# Mutating a nanobody against the HigA antidote protein

The target is a bacterial HigA family addiction module antidote protein.

Target sequence: MARTPIHPGEILADELEETGLSAKKLADMIDVPPNRLYQIIAGKRSMTADTALRLGQYFGMAADFWMNLQTAYELDLARQQNGKAIQRIPKRSETAEPRPAA

Starting nanobody, numbered sequentially along the chain: EVQLVESGGGLVQPGGSLRLSCAASGFDIEYSYLSWVRQAPGKGLEWIGRITPLGTTKYNPSLESLVTISRDNSKNTLYLQMNSLRAEDTATYYCARLRRLSRAENRLDADYWGQGTTVTVSS

Backbone model:
Amino acid sequence: MARTPIHPGEILADELEETGLSAKKLADMIDVPPNRLYQIIAGKRSMTADTALRLGQYFGMAADFWMNLQTAYELDLARQQNGKAIQRIPKRSETAEPRPAA
Amino acid sequence: EVQLVESGGGLVQPGGSLRLSCAASGFDIEYSYLSWVRQAPGKGLEWIGRITPLGTTKYNPSLESLVTISRDNSKNTLYLQMNSLRAEDTATYYCARLRRLSRAENRLDADYWGQGTTVTVSS
């Protein structure tokens, strides 16, 4: 079965539950409005670079971790919604470019 | 394609230690929930523990003092360190990629499994 798209907020919520840290406390620690984290955790708001940098600093990981999760989520969602139409687009290798005869 | 290949099993004396490896290919373990599970001969599957994409681990309470799960993202490899091994730890050990975040009720909900590595604890 194909993998269900995982929003970065789901992973963040999971870590908060495992460590016993509230989203409000985390928001205070990384100096962002609590509603930003609430919405990300609910899957209603994208993980942005500013948030990713702040979370990366807190968790001791590269900001790329969070941005890569967001990218994978968006690509997976788009493939589920539009994959058939996208697959009909011809590849560049299927359109020959002129070449000098050898 | 997704593959998980366990290694490092073998014969070990009681009280000994062993480190198992799970080499992954076809996906990045850094963004996955991964688990270790074992099956003793003639028994059902027993969950050992799991690691999250952020590196946070959770263990079967009965095994927590004896096992450690770790990973090396640069080698795309998951590890299980086992200490103070006893005869009852004789089993085939599997790594698995969880389909979604596993809570207590769905600790075995995996979409890919390795073929397993056998550990025998015997005098």

All structures and binding outcomes here are computed predictions, not laboratory measurements.

## Candidate 1: K58R+R103G

Problem: Does K58R+R103G compromise predicted binding?

Solution: No, predicted binding is about the same, and the starting design remains the incumbent. In CDR2, R58 turns a glancing contact with target E18 into a salt bridge, while in CDR3, G103 gives up the bridge to target E17. The gain and loss may cancel.

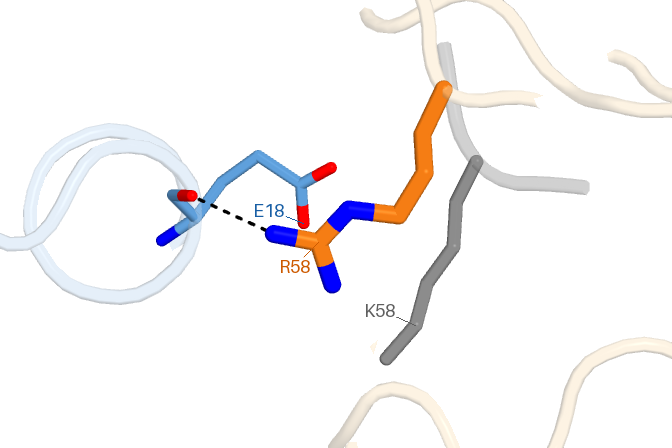
K58R beside target E18, with the old side chain gray, the new one orange and target residues blue. In every panel, a dashed line is a polar contact in that particular model; the text follows the consensus of the predictions, so the two can differ.

## Candidate 2: T56N+R103N

Problem: Is modelled binding worse or better with T56N+R103N?

Solution: Neither, so the incumbent stays. In CDR2, N56 keeps threonine's hydrogen bond to target E15 but no longer rests against target E18. N103 drops the bridge to target E17, binder T52 loses its bond to target E15, and binder L54 leaves target F59. These losses do not explain the tie.

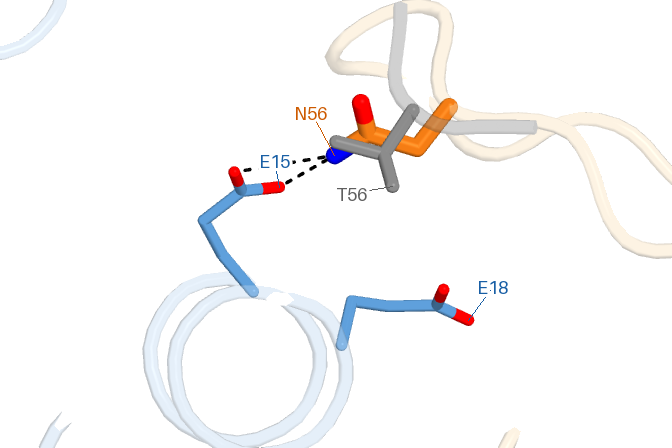
T56N with target E15 and E18.

## Candidate 3: K58N+S102R

Problem: How does K58N+S102R affect predicted recognition of the target?

Solution: Predicted recognition improves, and this becomes the incumbent. N58 grazes target E18 as lysine did. In CDR3, R102 just reaches target D14, where serine had no lasting partner, while binder R103 loses its bridge to target E17. Arginine may suit this acidic helix, but the pair does not show which mutation helps.

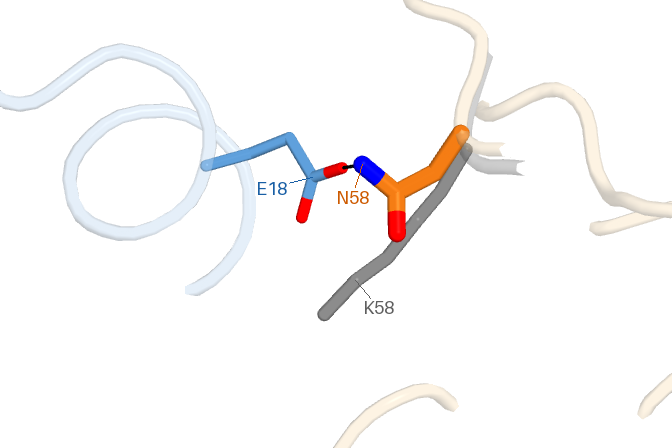
K58N with target E18.

## Candidate 4: R99S

Problem: Which is predicted to bind more strongly, R99S or the incumbent?

Solution: The incumbent, which is kept. Either residue at this CDR3 position only brushes target R3, although binder L54 loses contact with target F59 in the variant. The local contacts do not explain the decline.

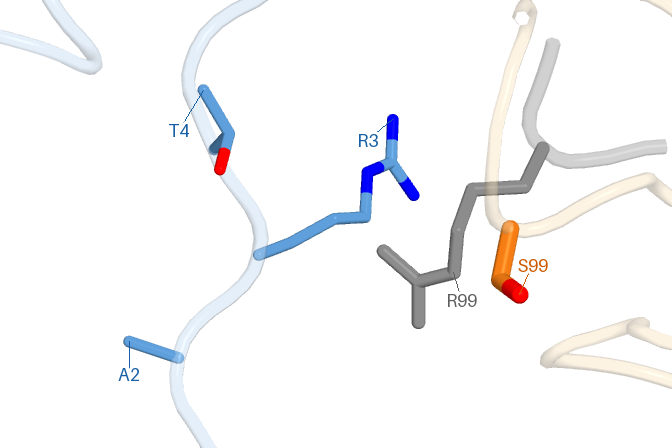
R99S with target A2, R3 and T4.

## Candidate 5: Y33L+L54Y

Problem: Is modelled binding compromised by Y33L+L54Y?

Solution: Yes, severely, and both mutations are dropped. In the incumbent, Y33 of CDR1 lies against target I11 and hydrogen-bonds to target D14, while L54 of CDR2 nestles among target E15, F59, M61, F65 and W66. The variant cannot be placed reliably. Leucine lacks the bonding hydroxyl, and tyrosine may crowd the largely hydrophobic pocket, so either could be responsible.

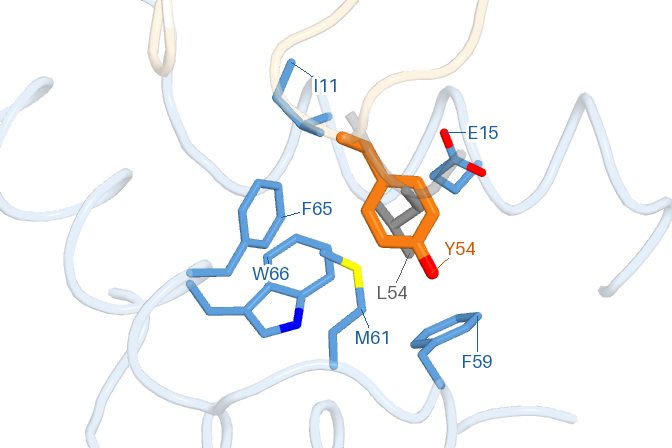
L54Y with target I11, E15, F59, M61, F65 and W66.

## Candidate 6: N58K+N106D

Problem: Does N58K+N106D make predicted binding better or worse?

Solution: Worse, so the incumbent stands. K58 skims target E18 as asparagine did, and CDR3 position 106 holds no contact either way. The binder shifts on the target. Added negative charge might be unwelcome near an acidic surface, but the contacts identify no cause.

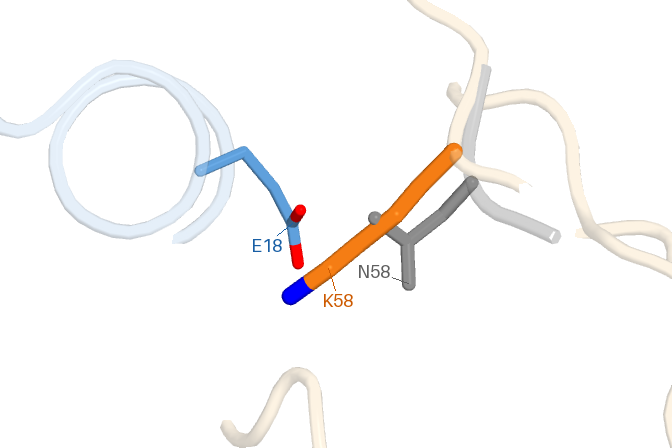
N58K with target E18.

## Candidate 7: E30I

Problem: What does E30I do to modelled recognition?

Solution: Modelled recognition improves, and E30I joins the incumbent. Glutamate at this CDR1 position hardly meets target M61 and F65, whereas isoleucine settles against both. A branched hydrocarbon probably suits these nonpolar side chains better than a carboxylate, which prefers water, and it extends the patch that binder L54 already covers.

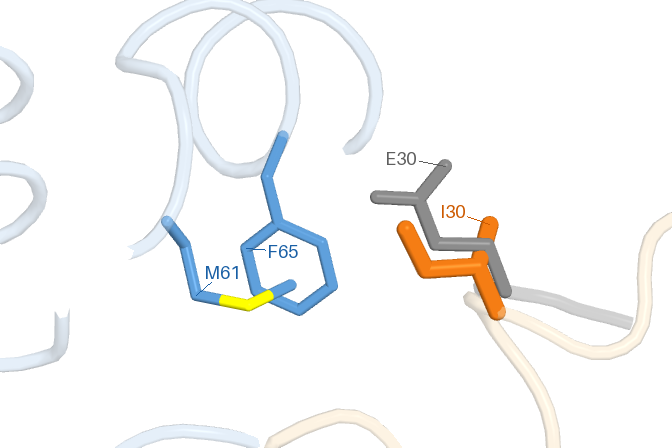
E30I with target M61 and F65.

## Candidate 8: N58K+N106D

Problem: With I30 in place, how does N58K+N106D rank against the incumbent?

Solution: The incumbent is predicted to bind more strongly and stays. Position 58 still only grazes target E18, and position 106 remains unengaged. Binder L101 gains contact with target E10, which leaves the decline unexplained.

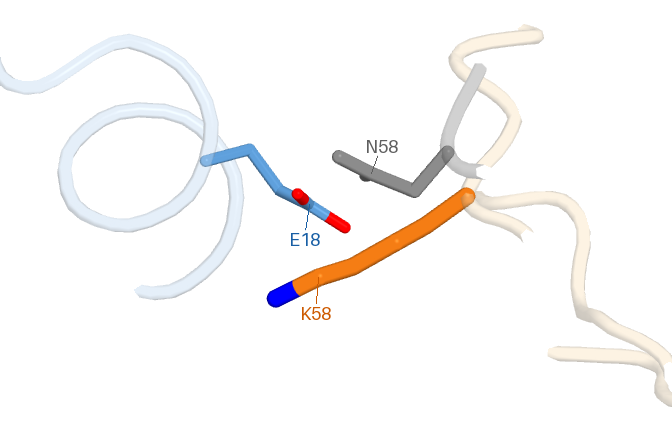
N58K beside target E18.

## Candidate 9: R99S

Problem: Does R99S compromise predicted binding now that I30 is present?

Solution: Yes, and it is not kept. Serine loses arginine's faint contact with target R3. Elsewhere, binder N58 gains a hydrogen bond to target E18, but binder I30 comes away from target M61. Arginine may therefore help indirectly, by influencing how the binder sits.

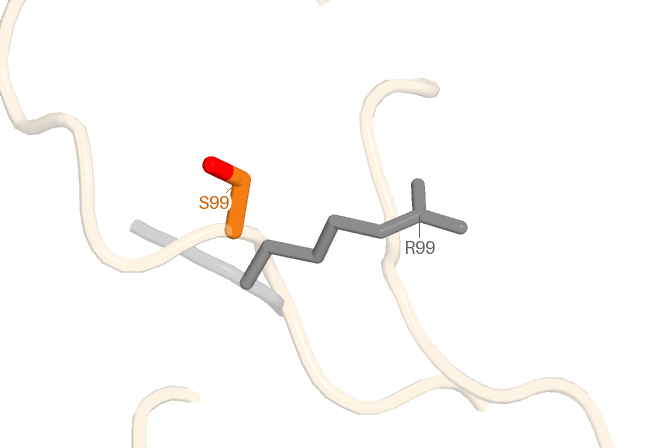
R99S, with no target residue near enough to draw.

## Candidate 10: R102Y

Problem: Is computed binding worse or better with R102Y?

Solution: Worse, so arginine stays. In the incumbent, R102 lies against target D14, whereas tyrosine finds no lasting partner. A flexible, positive side chain plausibly suits that aspartate better than a neutral ring does.

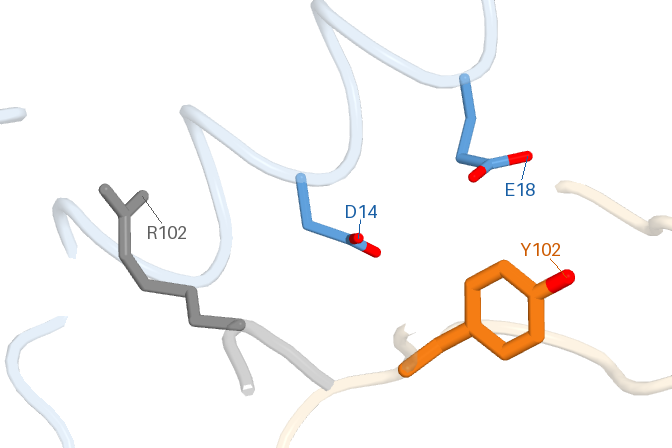
R102Y with target D14 and E18, the old binder overlaid on the new pose.

## Candidate 11: R100H+L101I

Problem: How does predicted recognition respond to R100H+L101I?

Solution: It suffers, and the incumbent holds. In CDR3, histidine gives up arginine's contact with target I6 and its salt bridge to target E10. Isoleucine leans on target E10, where leucine met target D14, and binder N58 gains a hydrogen bond to target E18. Neither mutation can be blamed alone.

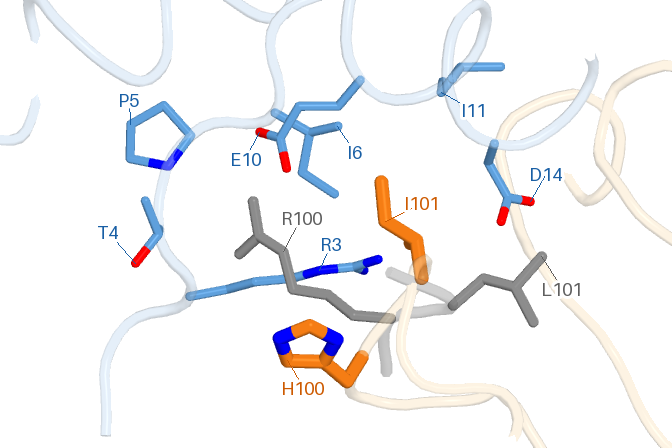
R100H+L101I with target residues including I6, E10 and D14.

## Candidate 12: R102S

Problem: Between R102S and the incumbent, which has the stronger predicted binding?

Solution: The incumbent, so R102 is retained. Restoring serine removes this position's contact with target D14, though binder L101 picks up target E10. Together with the tyrosine result, this suggests that arginine's reach or charge is useful here and contributes to the gain in candidate 3.

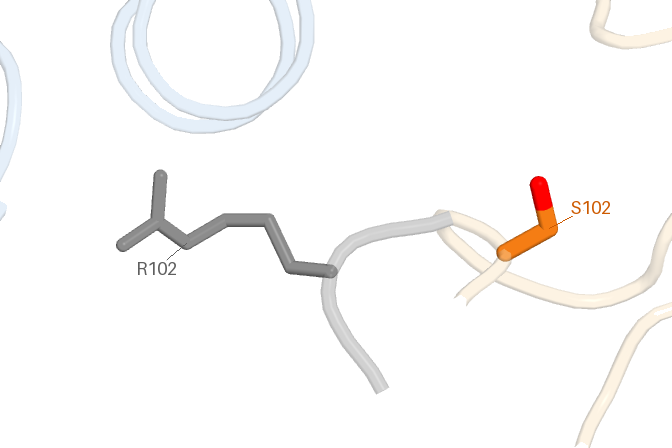
R102S, the old binder overlaid on the new pose, with no target residue near enough to draw.

## Candidate 13: R100S

Problem: Does R100S compromise modelled binding?

Solution: No, it strengthens modelled binding and is carried forward. Serine trades arginine's contact with target I6 and salt bridge to target E10 for a hydrogen bond to E10. Binder R102 gains a backbone hydrogen bond to target D14, and binder R103 bonds to the backbone of target T4 and P5. Binder R97 no longer sits near the like-charged target R3, though binder Y33 loses its packing against target D14. The smaller residue probably lets CDR3 settle more favorably, outweighing the lost bridge.

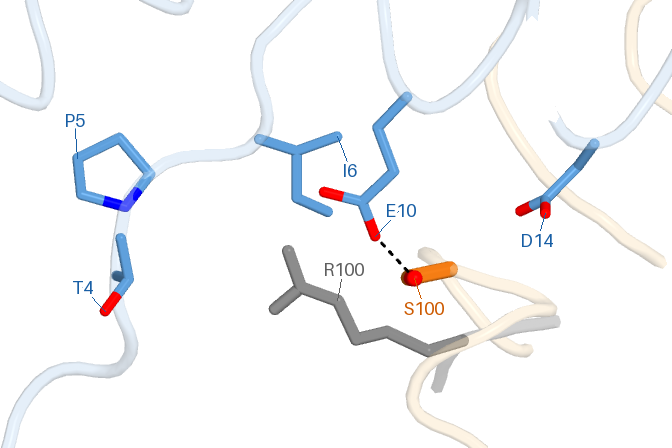
R100S with target T4, P5, I6, E10 and D14.

## Candidate 14: R107E

Problem: Is predicted binding better or worse with R107E?

Solution: Neither, and the incumbent is unchanged. This CDR3 position has no persistent target contact before or after, which probably explains why even a charge reversal is tolerated.

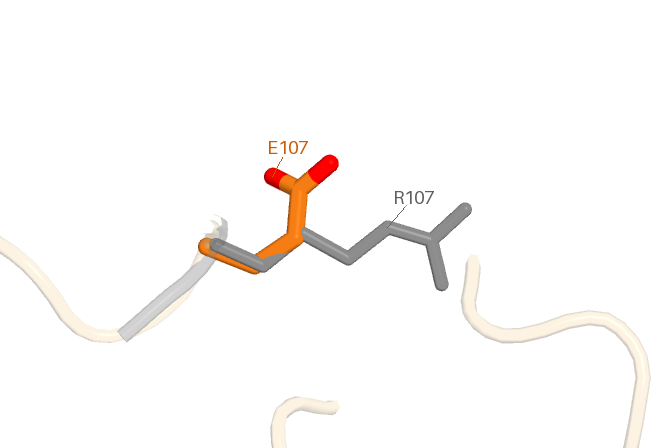
R107E, with no target residue within drawing range.

## Candidate 15: T52R+L54P

Problem: What is the effect of T52R+L54P on modelled recognition?

Solution: It suffers greatly, and the pair is discarded. In CDR2, R52 replaces a hydrogen bond to target E15 with salt bridges to target D14 and E15. P54 still touches target E15 and M61 but loses the aromatic F59, F65 and W66. Binder R102 also loses its backbone bond to target D14. The new bridges may be unable to repay the lost hydrophobic burial, though neither mutation is tested alone.

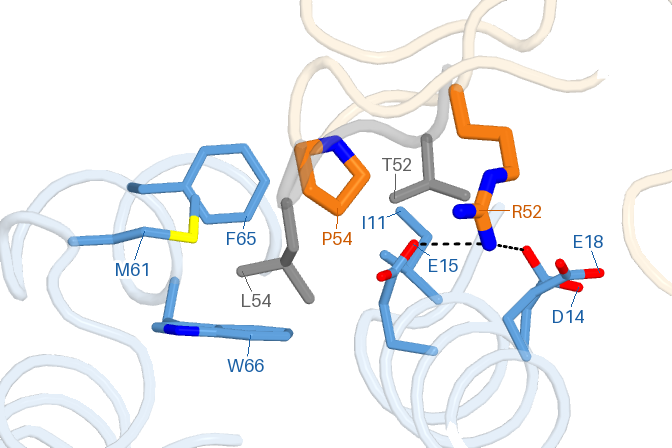
T52R+L54P with target residues including D14, E15, M61, F65 and W66.

## Candidate 16: R99S+L101N

Problem: Which is expected to bind more strongly, R99S+L101N or the incumbent?

Solution: The incumbent, by a wide margin, so it stays. Its R99 now rests on target I6 and bridges to target D76, and serine does neither. Its L101 lies across target D14 and E18, whereas N101 hydrogen-bonds to target T4. The pose moves, breaking the bonds from binder S100 to target E10 and from binder R102 to target D14. These CDR3 contacts appear to depend on one another.

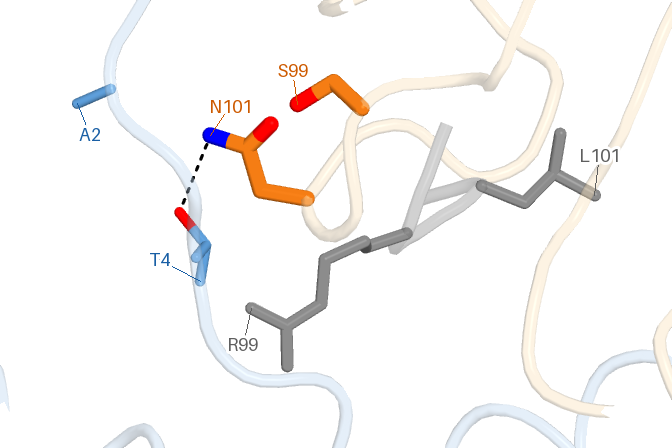
R99S+L101N with target A2 and T4, the old binder overlaid on the new pose.

## Candidate 17: N58K+R103K

Problem: Is predicted binding compromised by N58K+R103K?

Solution: Yes, heavily, and neither mutation is kept. Position 58 still skims target E18. R103, despite lying near target R3, bridges to target E10 and bonds to the backbone of target T4 and P5. Lysine keeps none of this, and binder R102 loses its packing and backbone bond to target D14. Arginine's branched, hydrogen-bonding tip may matter in this CDR3 arrangement, although K58 could share the blame.

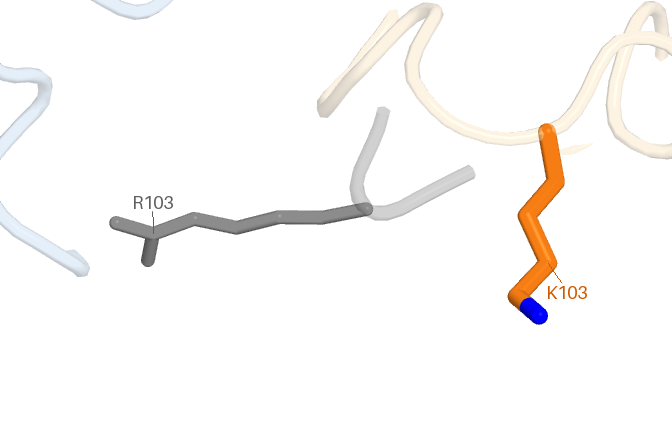
R103K, the old binder overlaid on the new pose, with no target residue near enough to draw.

## Candidate 18: Y31L+R50H

Problem: Is modelled binding worse or better with Y31L+R50H?

Solution: Much worse, so the incumbent remains. In CDR1, Y31 covers target F65, N68 and L69 and hydrogen-bonds to N68, while leucine reaches only F65. In CDR2, H50 reduces a salt bridge with target E18 to a hydrogen bond. Binder L101 swaps packing against target D14 for a backbone bond. Lost aromatic coverage, lost charge or both may account for the drop.

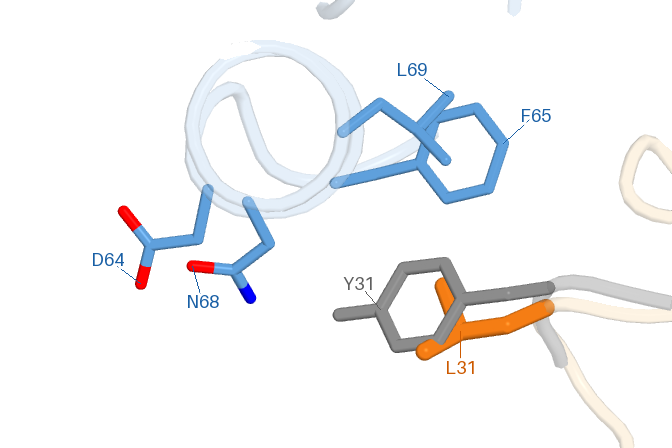
Y31L with target D64, F65, N68 and L69.

## Candidate 19: N58S+R102S

Problem: How does N58S+R102S affect predicted recognition?

Solution: It looks essentially the same, and the incumbent is kept. S58 turns a faint contact with target E18 into a hydrogen bond. S102 loses arginine's bridges to target D14 and E17, but keeps the backbone bond to D14 and hydrogen-bonds to target E10. Binder L101 and R103 add contacts with target D14 and E10, respectively. The contrast with candidate 12 may reflect compensation by S58 or the loop's arrangement around S100.

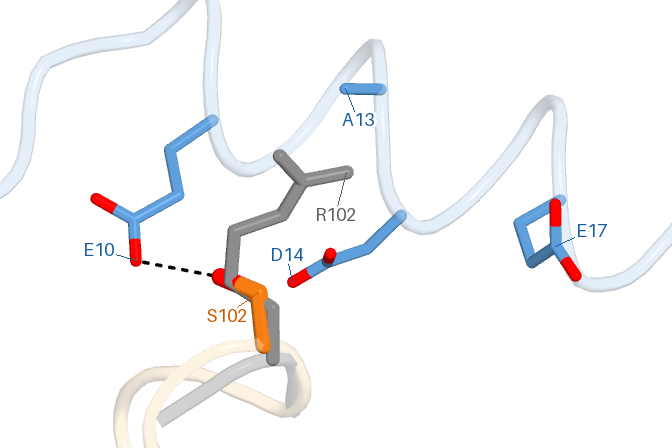
R102S with target E10, A13, D14 and E17.

## The final design and what the target favors

The best design carries E30I+K58N+R100S+S102R. It is predicted to bind far better than the start, with a confidently modelled interface.

Final sequence: EVQLVESGGGLVQPGGSLRLSCAASGFDIIYSYLSWVRQAPGKGLEWIGRITPLGTTNYNPSLESLVTISRDNSKNTLYLQMNSLRAEDTATYYCARLRSLRRAENRLDADYWGQGTTVTVSS

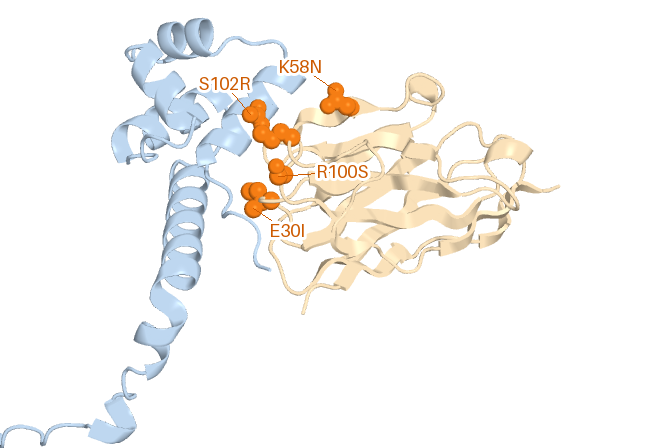
The whole final complex, with the target pale blue, the binder pale orange and side chains that differ from the start as orange spheres.

The predictions favor nonpolar coverage of the target patch around M61 and F65, supplied by binder I30, Y31, P53 and L54, with binder Y33 against target I11. Beside it, they favor polar partners for the target's glutamates: binder R50 for E18, and hydrogen-bonding side chains at binder 52 and 56 for E15. Of these, only I30 is supported by a single mutation.

In CDR3, they favor arginine at 99 and a small serine at 100, with binder L101, R102 and R103 lying along the target's acidic E10, D14, E17 and E18. Serine can replace R102 when S58 and S100 are present, and position 107 accepts either charge.

The predictions discourage shortening binder R99 to serine or placing tyrosine at 102. They also disfavor the paired changes that replace the binder's Y31, Y33, L54 or L101, or restore its K58. Extra salt bridges alone do not assure stronger predicted binding, so preserve the hydrophobic contacts and judge each charge by how the whole loop sits.